# Mutating a minibinder against a four helix bundle protein from Cytophagales

The binder covers a mostly helical surface on its target, a four helix bundle protein from Cytophagales. Phenylalanine, leucine and valine side chains form a hydrophobic patch there, accompanied by charged arginines, lysines and glutamates.

Target sequence: MFDFQKLTVYHRSKDFRKSIRSLIFENKFDRTTRDQLSRASMSIALNIAEGSSRFTLKDRKHFMVISRGSVFECLAILELLKESQEIT

Starting binder, 93 residues long: MLKIRIVVKFIKFLIKNYPDKEILKLMDSDEDFLKVLREFIKKALNPDERKVAEKYIKGAEKGNKEGIEFIALLRSLASIFAYVFNDDDDDDD

A model of the two together, with the target as the first chain:
């Protein structure tokens, strides 16, 4: 059960990255926004995968903290894009 | 751009109404996800946003790629958010 749940979230992080790439393609984001969003979304998936391969809880927690930061980065970028559209 | 606005509102709605552990469980069940999604649309979206969200959901039911991708975006982000911000001790098991 628990190992299966961790695999599920990895697959969801890959789906999220694909969705972000589609969102970038559908919209005319500037280069900095595209790069930051692409990098952050990839970092989520890579760090979840890295953490899942670790033997100790300390190592897994380390990679979860990195993933958490990348999730924050994605959400912050999306919030800024939302505000930009609302002002204009 | 209504798509981005709806996505952000969905995450805020879930955080406001559910603990992170519960969000994970809700996103893991197709039935529970659809229930929460319907509540979100009713309670948190204005009429223009609701029309857009309903269009994507109806498209997804018909196999429309854009509708399926919209649903996947909402569900995947909510799952990831709840997973990485959950209590580390509970999720590491």
């Amino acid at each position: 059960m628990f190992d299966f749940q961790k695999l599920t979230v990895y697959h969801r992080s890959k789906d999220f990255r694909k969705s972000i790439r589609s969102l970038i393609f559908e919209n005319k984001f500037d280069r900095t926004t595209r790069d930051q969003l692409s990098r952050a979304s990839m970092s989520i998936a890579l760090n979840i995968a890295e953490g899942s391969s670790r033997f100790t809880l300390k190592d897994r927690k380390h990679f979860m903290v990195i993933s958490r930061g990348s999730v924050f980065e994605c959400l912050a970028i999306l919030e800024l894009l939302k505000e930009s559209q609302e002002i204009t | 751009m209504l798509k981005i606005r709806i996505v952000v509102k969905f995450i805020k709605f879930l955080i406001k109404n559910y603990p992170d552990k519960e969000i994970l469980k809700l996103m893991d069940s197709d039935e529970d996800f659809l229930k929460v999604l319907r509540e979100f649309i009713k309670k948190a979206l204005n009429p223009d946003e609701r029309k857009v969200a309903e269009k994507y959901i109806k498209g997804a039911e018909k196999g429309n790629k854009e509708g399926i991708e919209f649903i996947a975006l909402l569900r995947s982000l909510a799952s990831i958010f709840a997973y990485v911000f959950n209590d580390d001790d509970d999720d590491d098991d």

All structures here are computer predictions, and each outcome is calculated from the modelled interface rather than measured.

Two binder helices supply most of the contacts. Helix 1 sets Ile4, Val8 and Ile11 against a stretch of the target that includes Leu23, Phe29, Leu75 and Leu78. Helix 5 lays Leu73, Leu77, Ile80, Phe81, Tyr83, Val84 and Phe85 across the surface around target Val9, Phe16, Val71 and Phe72. Each round mutates the parent, meaning the best design so far, and is compared with it.

Round 1. Glu69→Lys, in helix 5, leaves predicted affinity about the same. The glutamate sits near target Glu26, a like charge. Lysine removes that pairing but only grazes target Ser19, Ser22 and Glu26, so the repulsion appears to cost little. The parent keeps Glu69.

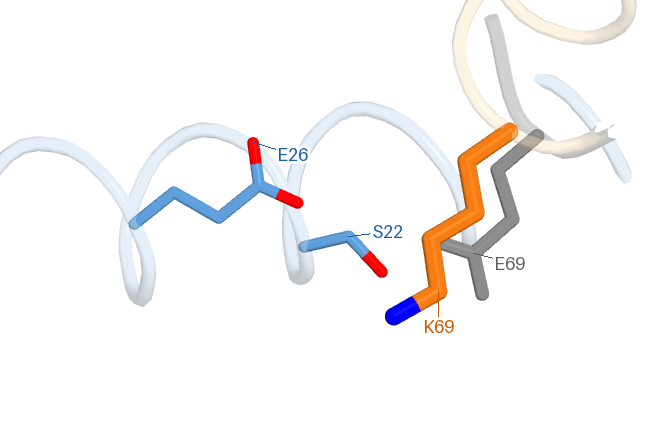
Glu69→Lys beside target Ser22 and Glu26, with the old side chain in gray, the new one in orange and target residues in blue. Throughout, dashed lines are the polar contacts of just the one model drawn; a bond that most other predictions lack is treated as absent in the text.

Round 2. Glu69→Arg also makes no appreciable difference to predicted binding. Arginine forms a salt bridge with target Glu26, but binder Glu66 now lies near that same negative charge, and binder Val8 loses contact with target Lys82. These changes may cancel, or an exposed salt bridge may simply be worth little. The mutation is dropped.

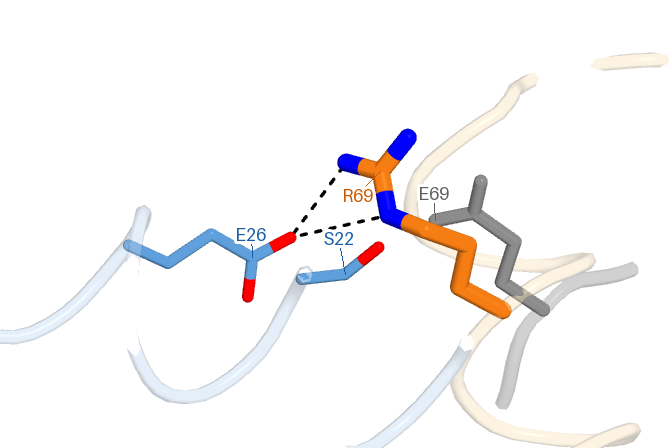
Glu69→Arg with target Ser22 and Glu26.

Round 3. With Tyr83→Val in helix 5, predicted binding is weaker. The tyrosine rests against target Val9 and Met64, whereas the valine variant cannot be placed reliably on the target. A short, branched side chain probably cannot span the surface that the ring covers. Tyr83 stays.

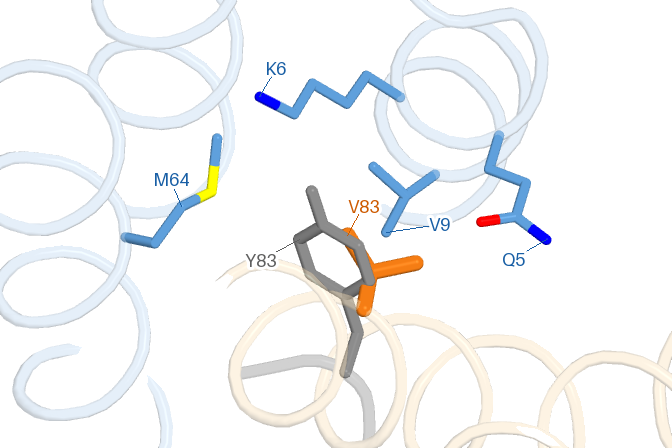
Tyr83→Val with target Gln5, Lys6, Val9 and Met64.

Round 4. Tyr83→His and Val84→Asp together lower predicted affinity. In the parent, Tyr83 covers target Val9 and Met64, while Val84 meets target Ser67, Arg68 and Val71 and has a backbone hydrogen bond to Arg68. The variant's position is uncertain. Burying a carboxylate beside Val71 could be costly, but either mutation may be responsible, and neither is kept.

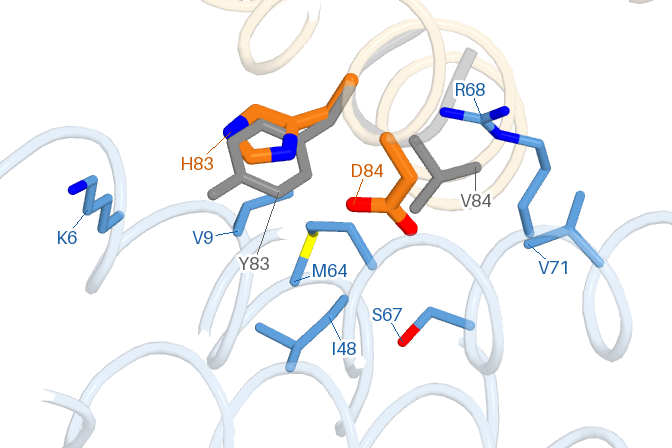
Tyr83→His and Val84→Asp, overlaid on the parent's pose, with target Lys6, Val9, Ile48, Met64, Ser67, Arg68 and Val71.

Round 5. Predicted affinity increases with Ala72→Thr in helix 5. Alanine hardly reaches target Ser19, while threonine settles against target Asp15, and binder Val84 gains contact with target Met64. The somewhat larger side chain seems to fill spare room, with a hydroxyl suited to these polar surroundings. This variant becomes the parent.

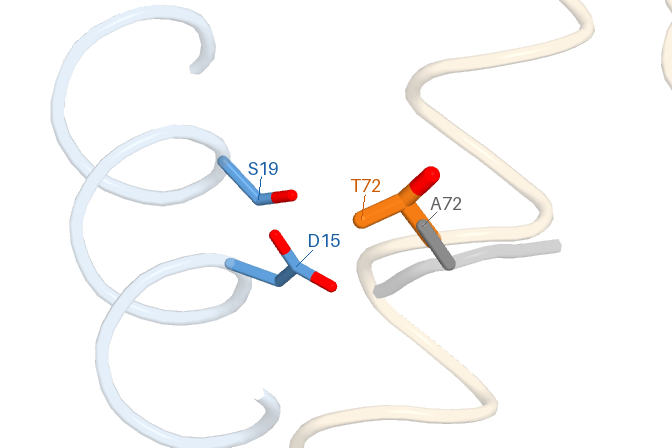
Ala72→Thr with target Asp15 and Ser19.

Round 6. Ile80→Thr, also in helix 5, makes predicted binding far weaker. Isoleucine nestles among target Arg12, Ser13, Phe16 and Ile44, and with threonine no dependable arrangement of the complex emerges. Threonine keeps the branched shape but is smaller and polar, which suggests that this site needs hydrophobic bulk. Ile80 is retained.

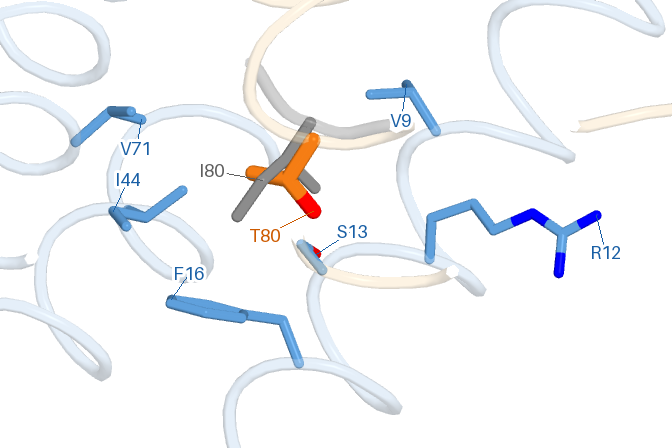
Ile80→Thr with target Val9, Arg12, Ser13, Phe16, Ile44 and Val71.

Round 7. Met1→Asn and Phe81→Tyr give stronger predicted binding. At the binder's N-terminus, methionine lies against target Asn27 and Gln85, which asparagine only brushes. In helix 5, tyrosine keeps the phenylalanine's contacts with target Val71 and Leu75. The contacts do not explain the gain, and neither mutation can be credited alone. Both are carried forward.

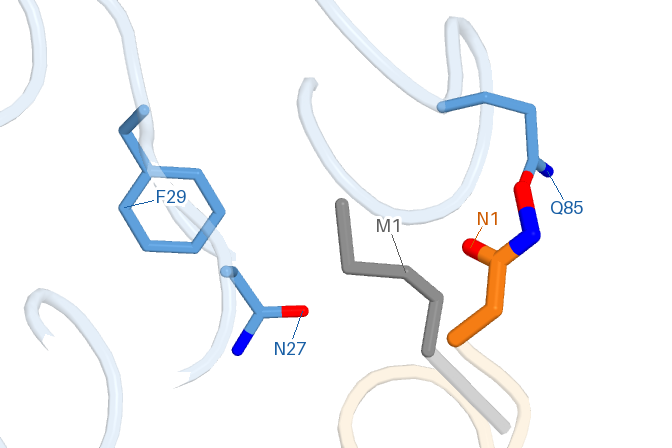
Met1→Asn with target Asn27, Phe29 and Gln85.

Round 8. When Asn1→Leu is paired with Val7→Leu, predicted affinity decreases. Leu1 replaces a faint contact with a backbone hydrogen bond to target Gln85, and Leu7 in helix 1 presses on target Leu78, which valine scarcely reaches. Binder Asp92 also gains a salt bridge to target Lys61. These added contacts leave the loss unexplained, and the parent is unchanged.

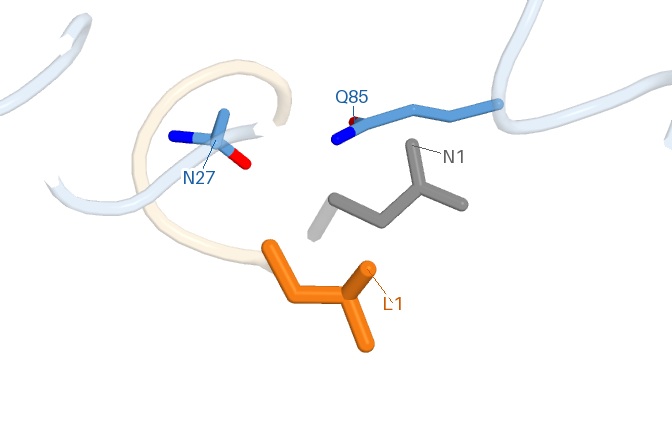
Asn1→Leu with target Asn27 and Gln85.

Round 9. Asp20→Pro and Glu69→Lys yield higher predicted affinity. Position 20, in helix 2, has no lasting target contact before or after. Lys69 removes a like charge near target Glu26 and skims Ser19 and Ser22, while binder Ile4 and Tyr81 lose contact with target Leu78 and Leu75, respectively. Since Lys69 alone was neutral in an earlier parent, proline may help by stiffening the binder, but its effect is not isolated. Both mutations enter the parent.

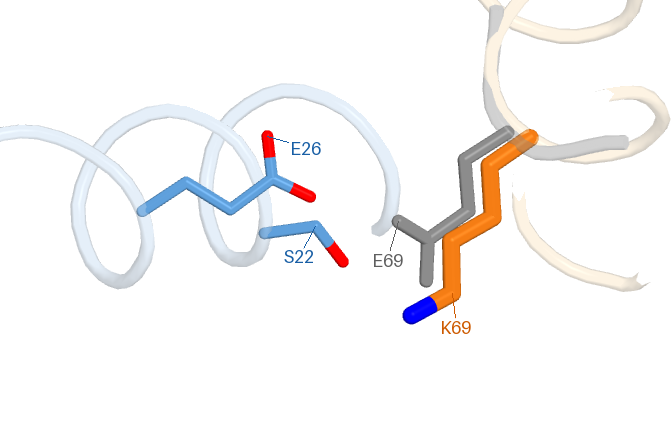
Glu69→Lys with target Ser22 and Glu26.

Round 10. Leu77→Ile in helix 5 weakens predicted binding. Both isomers touch target Phe16 and Leu75, and the variant even adds a hydrogen bond from binder Ser79 to target Arg12 and a salt bridge from binder Asp89 to target Lys61. The contacts offer no clear cause, though branching next to the backbone may suit this helix less well. Leu77 remains.

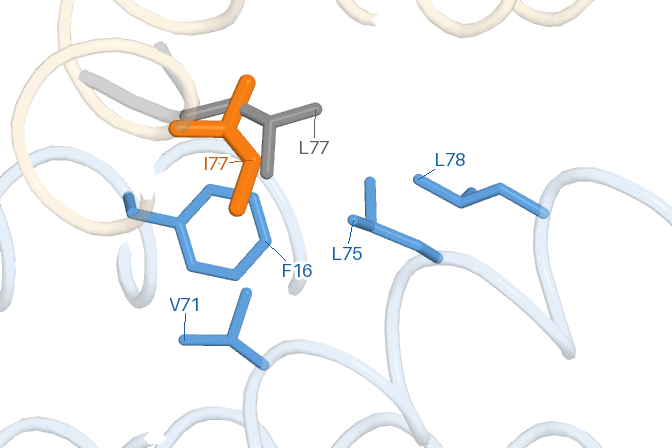
Leu77→Ile with target Phe16, Val71, Leu75 and Leu78.

Round 11. After Ile4→Gln and Leu73→Ile, predicted affinity is far lower. In the parent, Ile4 sits among target Leu23, Phe29, Leu81 and Lys82, and Leu73 lies on target Phe16 and Ser19. The variant has no trustworthy placement. A polar amide in the largely hydrophobic site of Ile4 is a plausible cause, although reshaping position 73 could also contribute. Both are discarded.

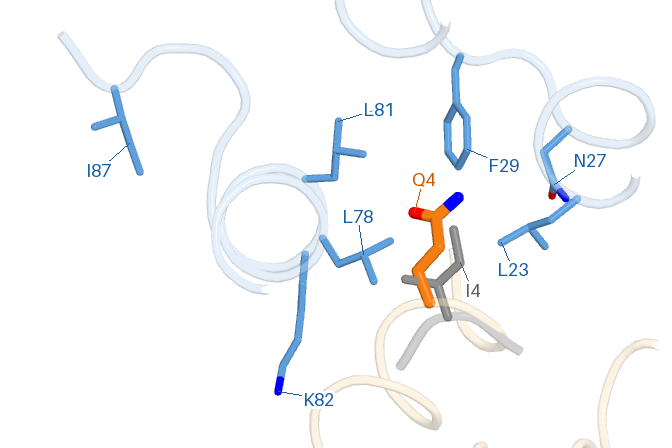
Ile4→Gln with nearby target residues, including Leu23, Phe29, Leu78, Leu81 and Lys82.

Round 12. Tyr83→Asn decreases predicted affinity. Asparagine still meets target Val9 but loses target Met64. Taken with the valine result, this suggests that position 83 needs a side chain large enough to reach both. The parent keeps its tyrosine.

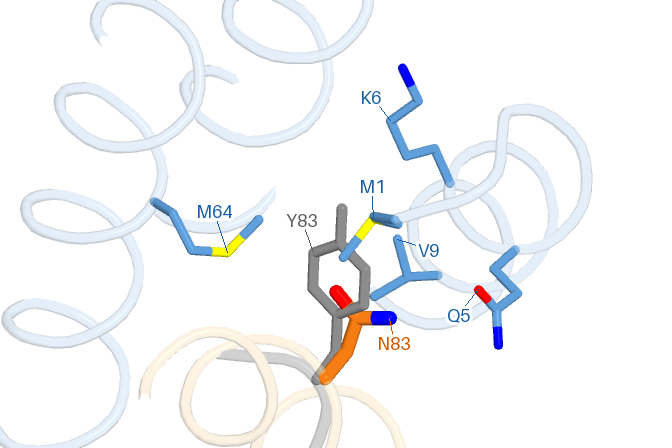
Tyr83→Asn with target Met1, Gln5, Lys6, Val9 and Met64.

Round 13. Asn1→Met combined with Phe85→Trp gives weaker predicted binding. Where asparagine grazes target Asn27, methionine makes a backbone hydrogen bond to target Gln85, and binder Ile4 regains target Leu78. In helix 5, Phe85 contacts target Arg68 and Phe72, but tryptophan keeps only Arg68. Losing that aromatic partner may matter, as may the change at position 1. Neither mutation is adopted.

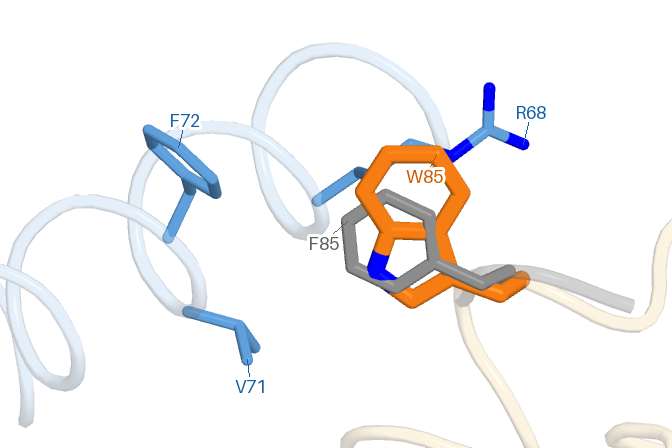
Phe85→Trp with target Arg68, Val71 and Phe72.

Round 14. Predicted binding is essentially unchanged by Asp90→Glu, in the acidic end of helix 5. Neither side chain holds a steady contact with the target, and the charge is conserved. Binder Tyr83 picks up target Lys6 without evident benefit, and Asp90 stays.

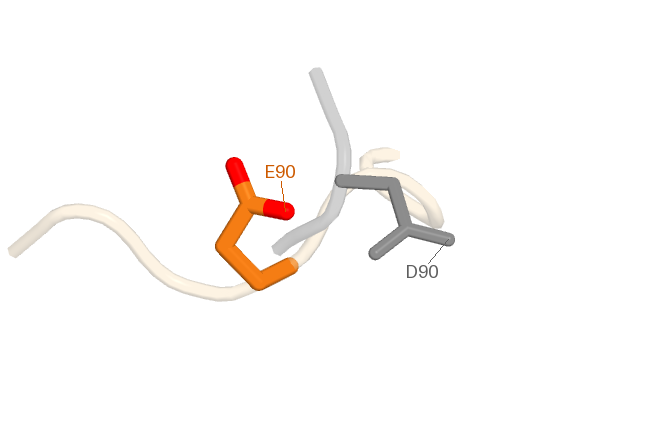
Asp90→Glu, with the parent overlaid on the new pose and no target residue near enough to draw.

Round 15. With Ile80→Gln and Asp93→Glu, predicted affinity decreases sharply. The parent's Ile80 is surrounded by target Arg12, Ser13, Phe16, Ile44 and Val71, whereas its terminal Asp93 has no stable partner on the target. The variant cannot be positioned with confidence. Given round 6, a polar residue at position 80 is the likelier cause, although this pair does not prove it. The parent stands.

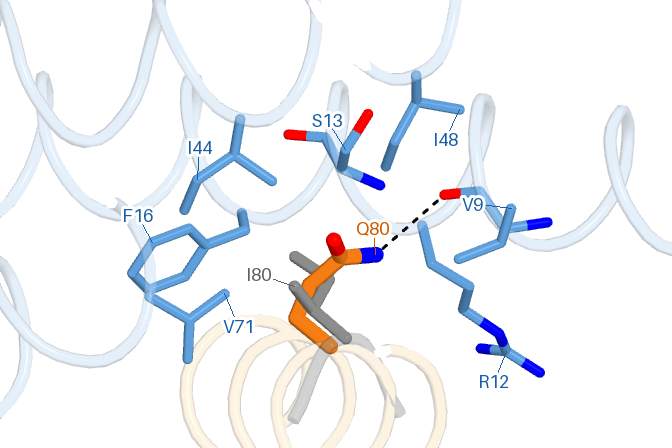
Ile80→Gln with target Val9, Arg12, Ser13, Phe16, Ile44, Ile48 and Val71.

Round 16. Asn1→Phe lowers predicted affinity. The ring lies against target Asn27, Phe29 and Gln85, where asparagine only brushes Asn27, and binder Ile4 again reaches target Leu78. The contacts do not account for the loss. Still, this single mutation agrees with the paired ones in rounds 7, 8 and 13, where the design with a hydrophobic first residue also fares worse. Asn1 is kept.

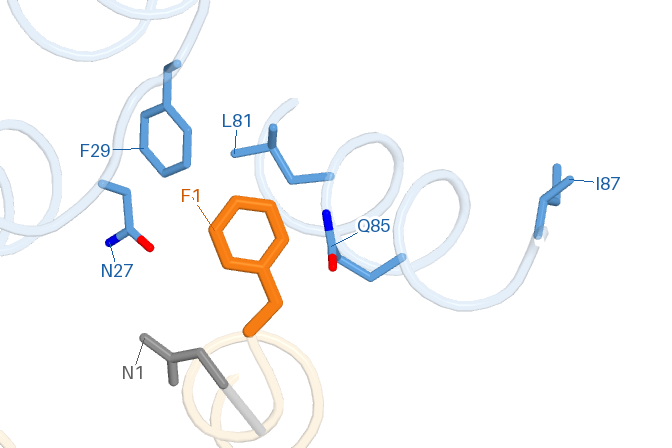
Asn1→Phe with target Asn27, Phe29, Leu81, Gln85 and Ile87.

Round 17. Glu66→Ala, in helix 5, leaves predicted affinity about level. Alanine removes a negative charge near target Glu26 and forms no lasting contact of its own. As with the single mutations at position 69, relieving this repulsion seems to matter little. Glu66 remains in the parent.

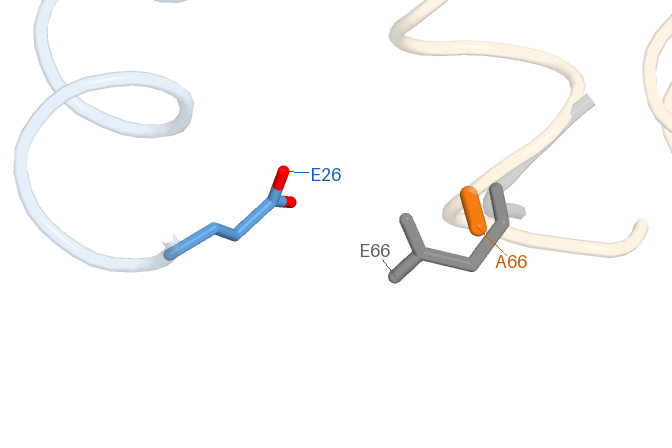
Glu66→Ala with target Glu26.

Round 18. Leu73→Phe in helix 5 strengthens predicted binding. Leucine contacts target Phe16 and Ser19; phenylalanine keeps both and extends to target Ile20, Leu23 and Leu78. The larger ring appears to fill a hydrophobic hollow that leucine leaves partly empty. The mutation is kept.

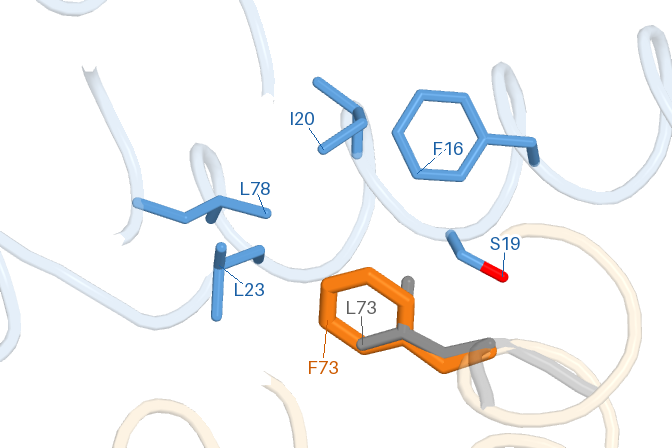
Leu73→Phe with target Phe16, Ser19, Ile20, Leu23 and Leu78.

The best design is the product of round 18, carrying Met1→Asn, Asp20→Pro, Glu69→Lys, Ala72→Thr, Leu73→Phe and Phe81→Tyr. Its predicted binding is far stronger than that of the starting design, and its interface is modelled with confidence.

Final sequence: NLKIRIVVKFIKFLIKNYPPKEILKLMDSDEDFLKVLREFIKKALNPDERKVAEKYIKGAEKGNKEGIKFITFLRSLASIYAYVFNDDDDDDD

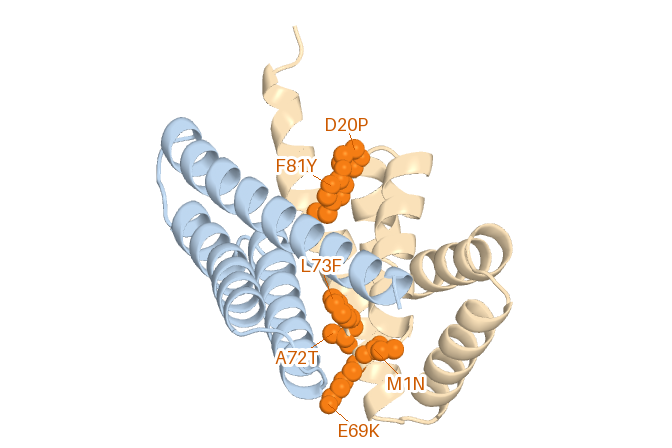
The final complex, with the target in pale blue, the binder in pale orange and side chains that differ from the start as orange spheres.

Against this target, the predictions favor well-fitted hydrophobic side chains around target Phe16. On binder helix 5, that means phenylalanine at 73, leucine rather than isoleucine at 77, and isoleucine at 80, with threonine at 72 meeting target Asp15 alongside. Tyrosine at 83, spanning target Val9 and Met64, is preferred to smaller residues. Binder Val84 and Phe85, near target Arg68, and Ile4, against target Leu23 and Phe29, also look worth preserving, though the evidence for them comes from paired mutations. Likewise, Pro20 and Tyr81 are supported only as members of pairs.

Polar contacts surround this core. In the final model, binder Asn1 hydrogen bonds to target Asn27 and Gln85, and binder Lys3, Lys12, Asp88 and Asp90 form salt bridges with target Glu26, Glu79, Arg68 and Lys61, respectively. Adjusting the charge at binder position 66 or 69 alone brings little predicted gain. The predictions argue most strongly against a polar residue at 80, and also against shrinking Tyr83, placing a large hydrophobic residue at position 1 and, more tentatively, making position 4 or 84 polar.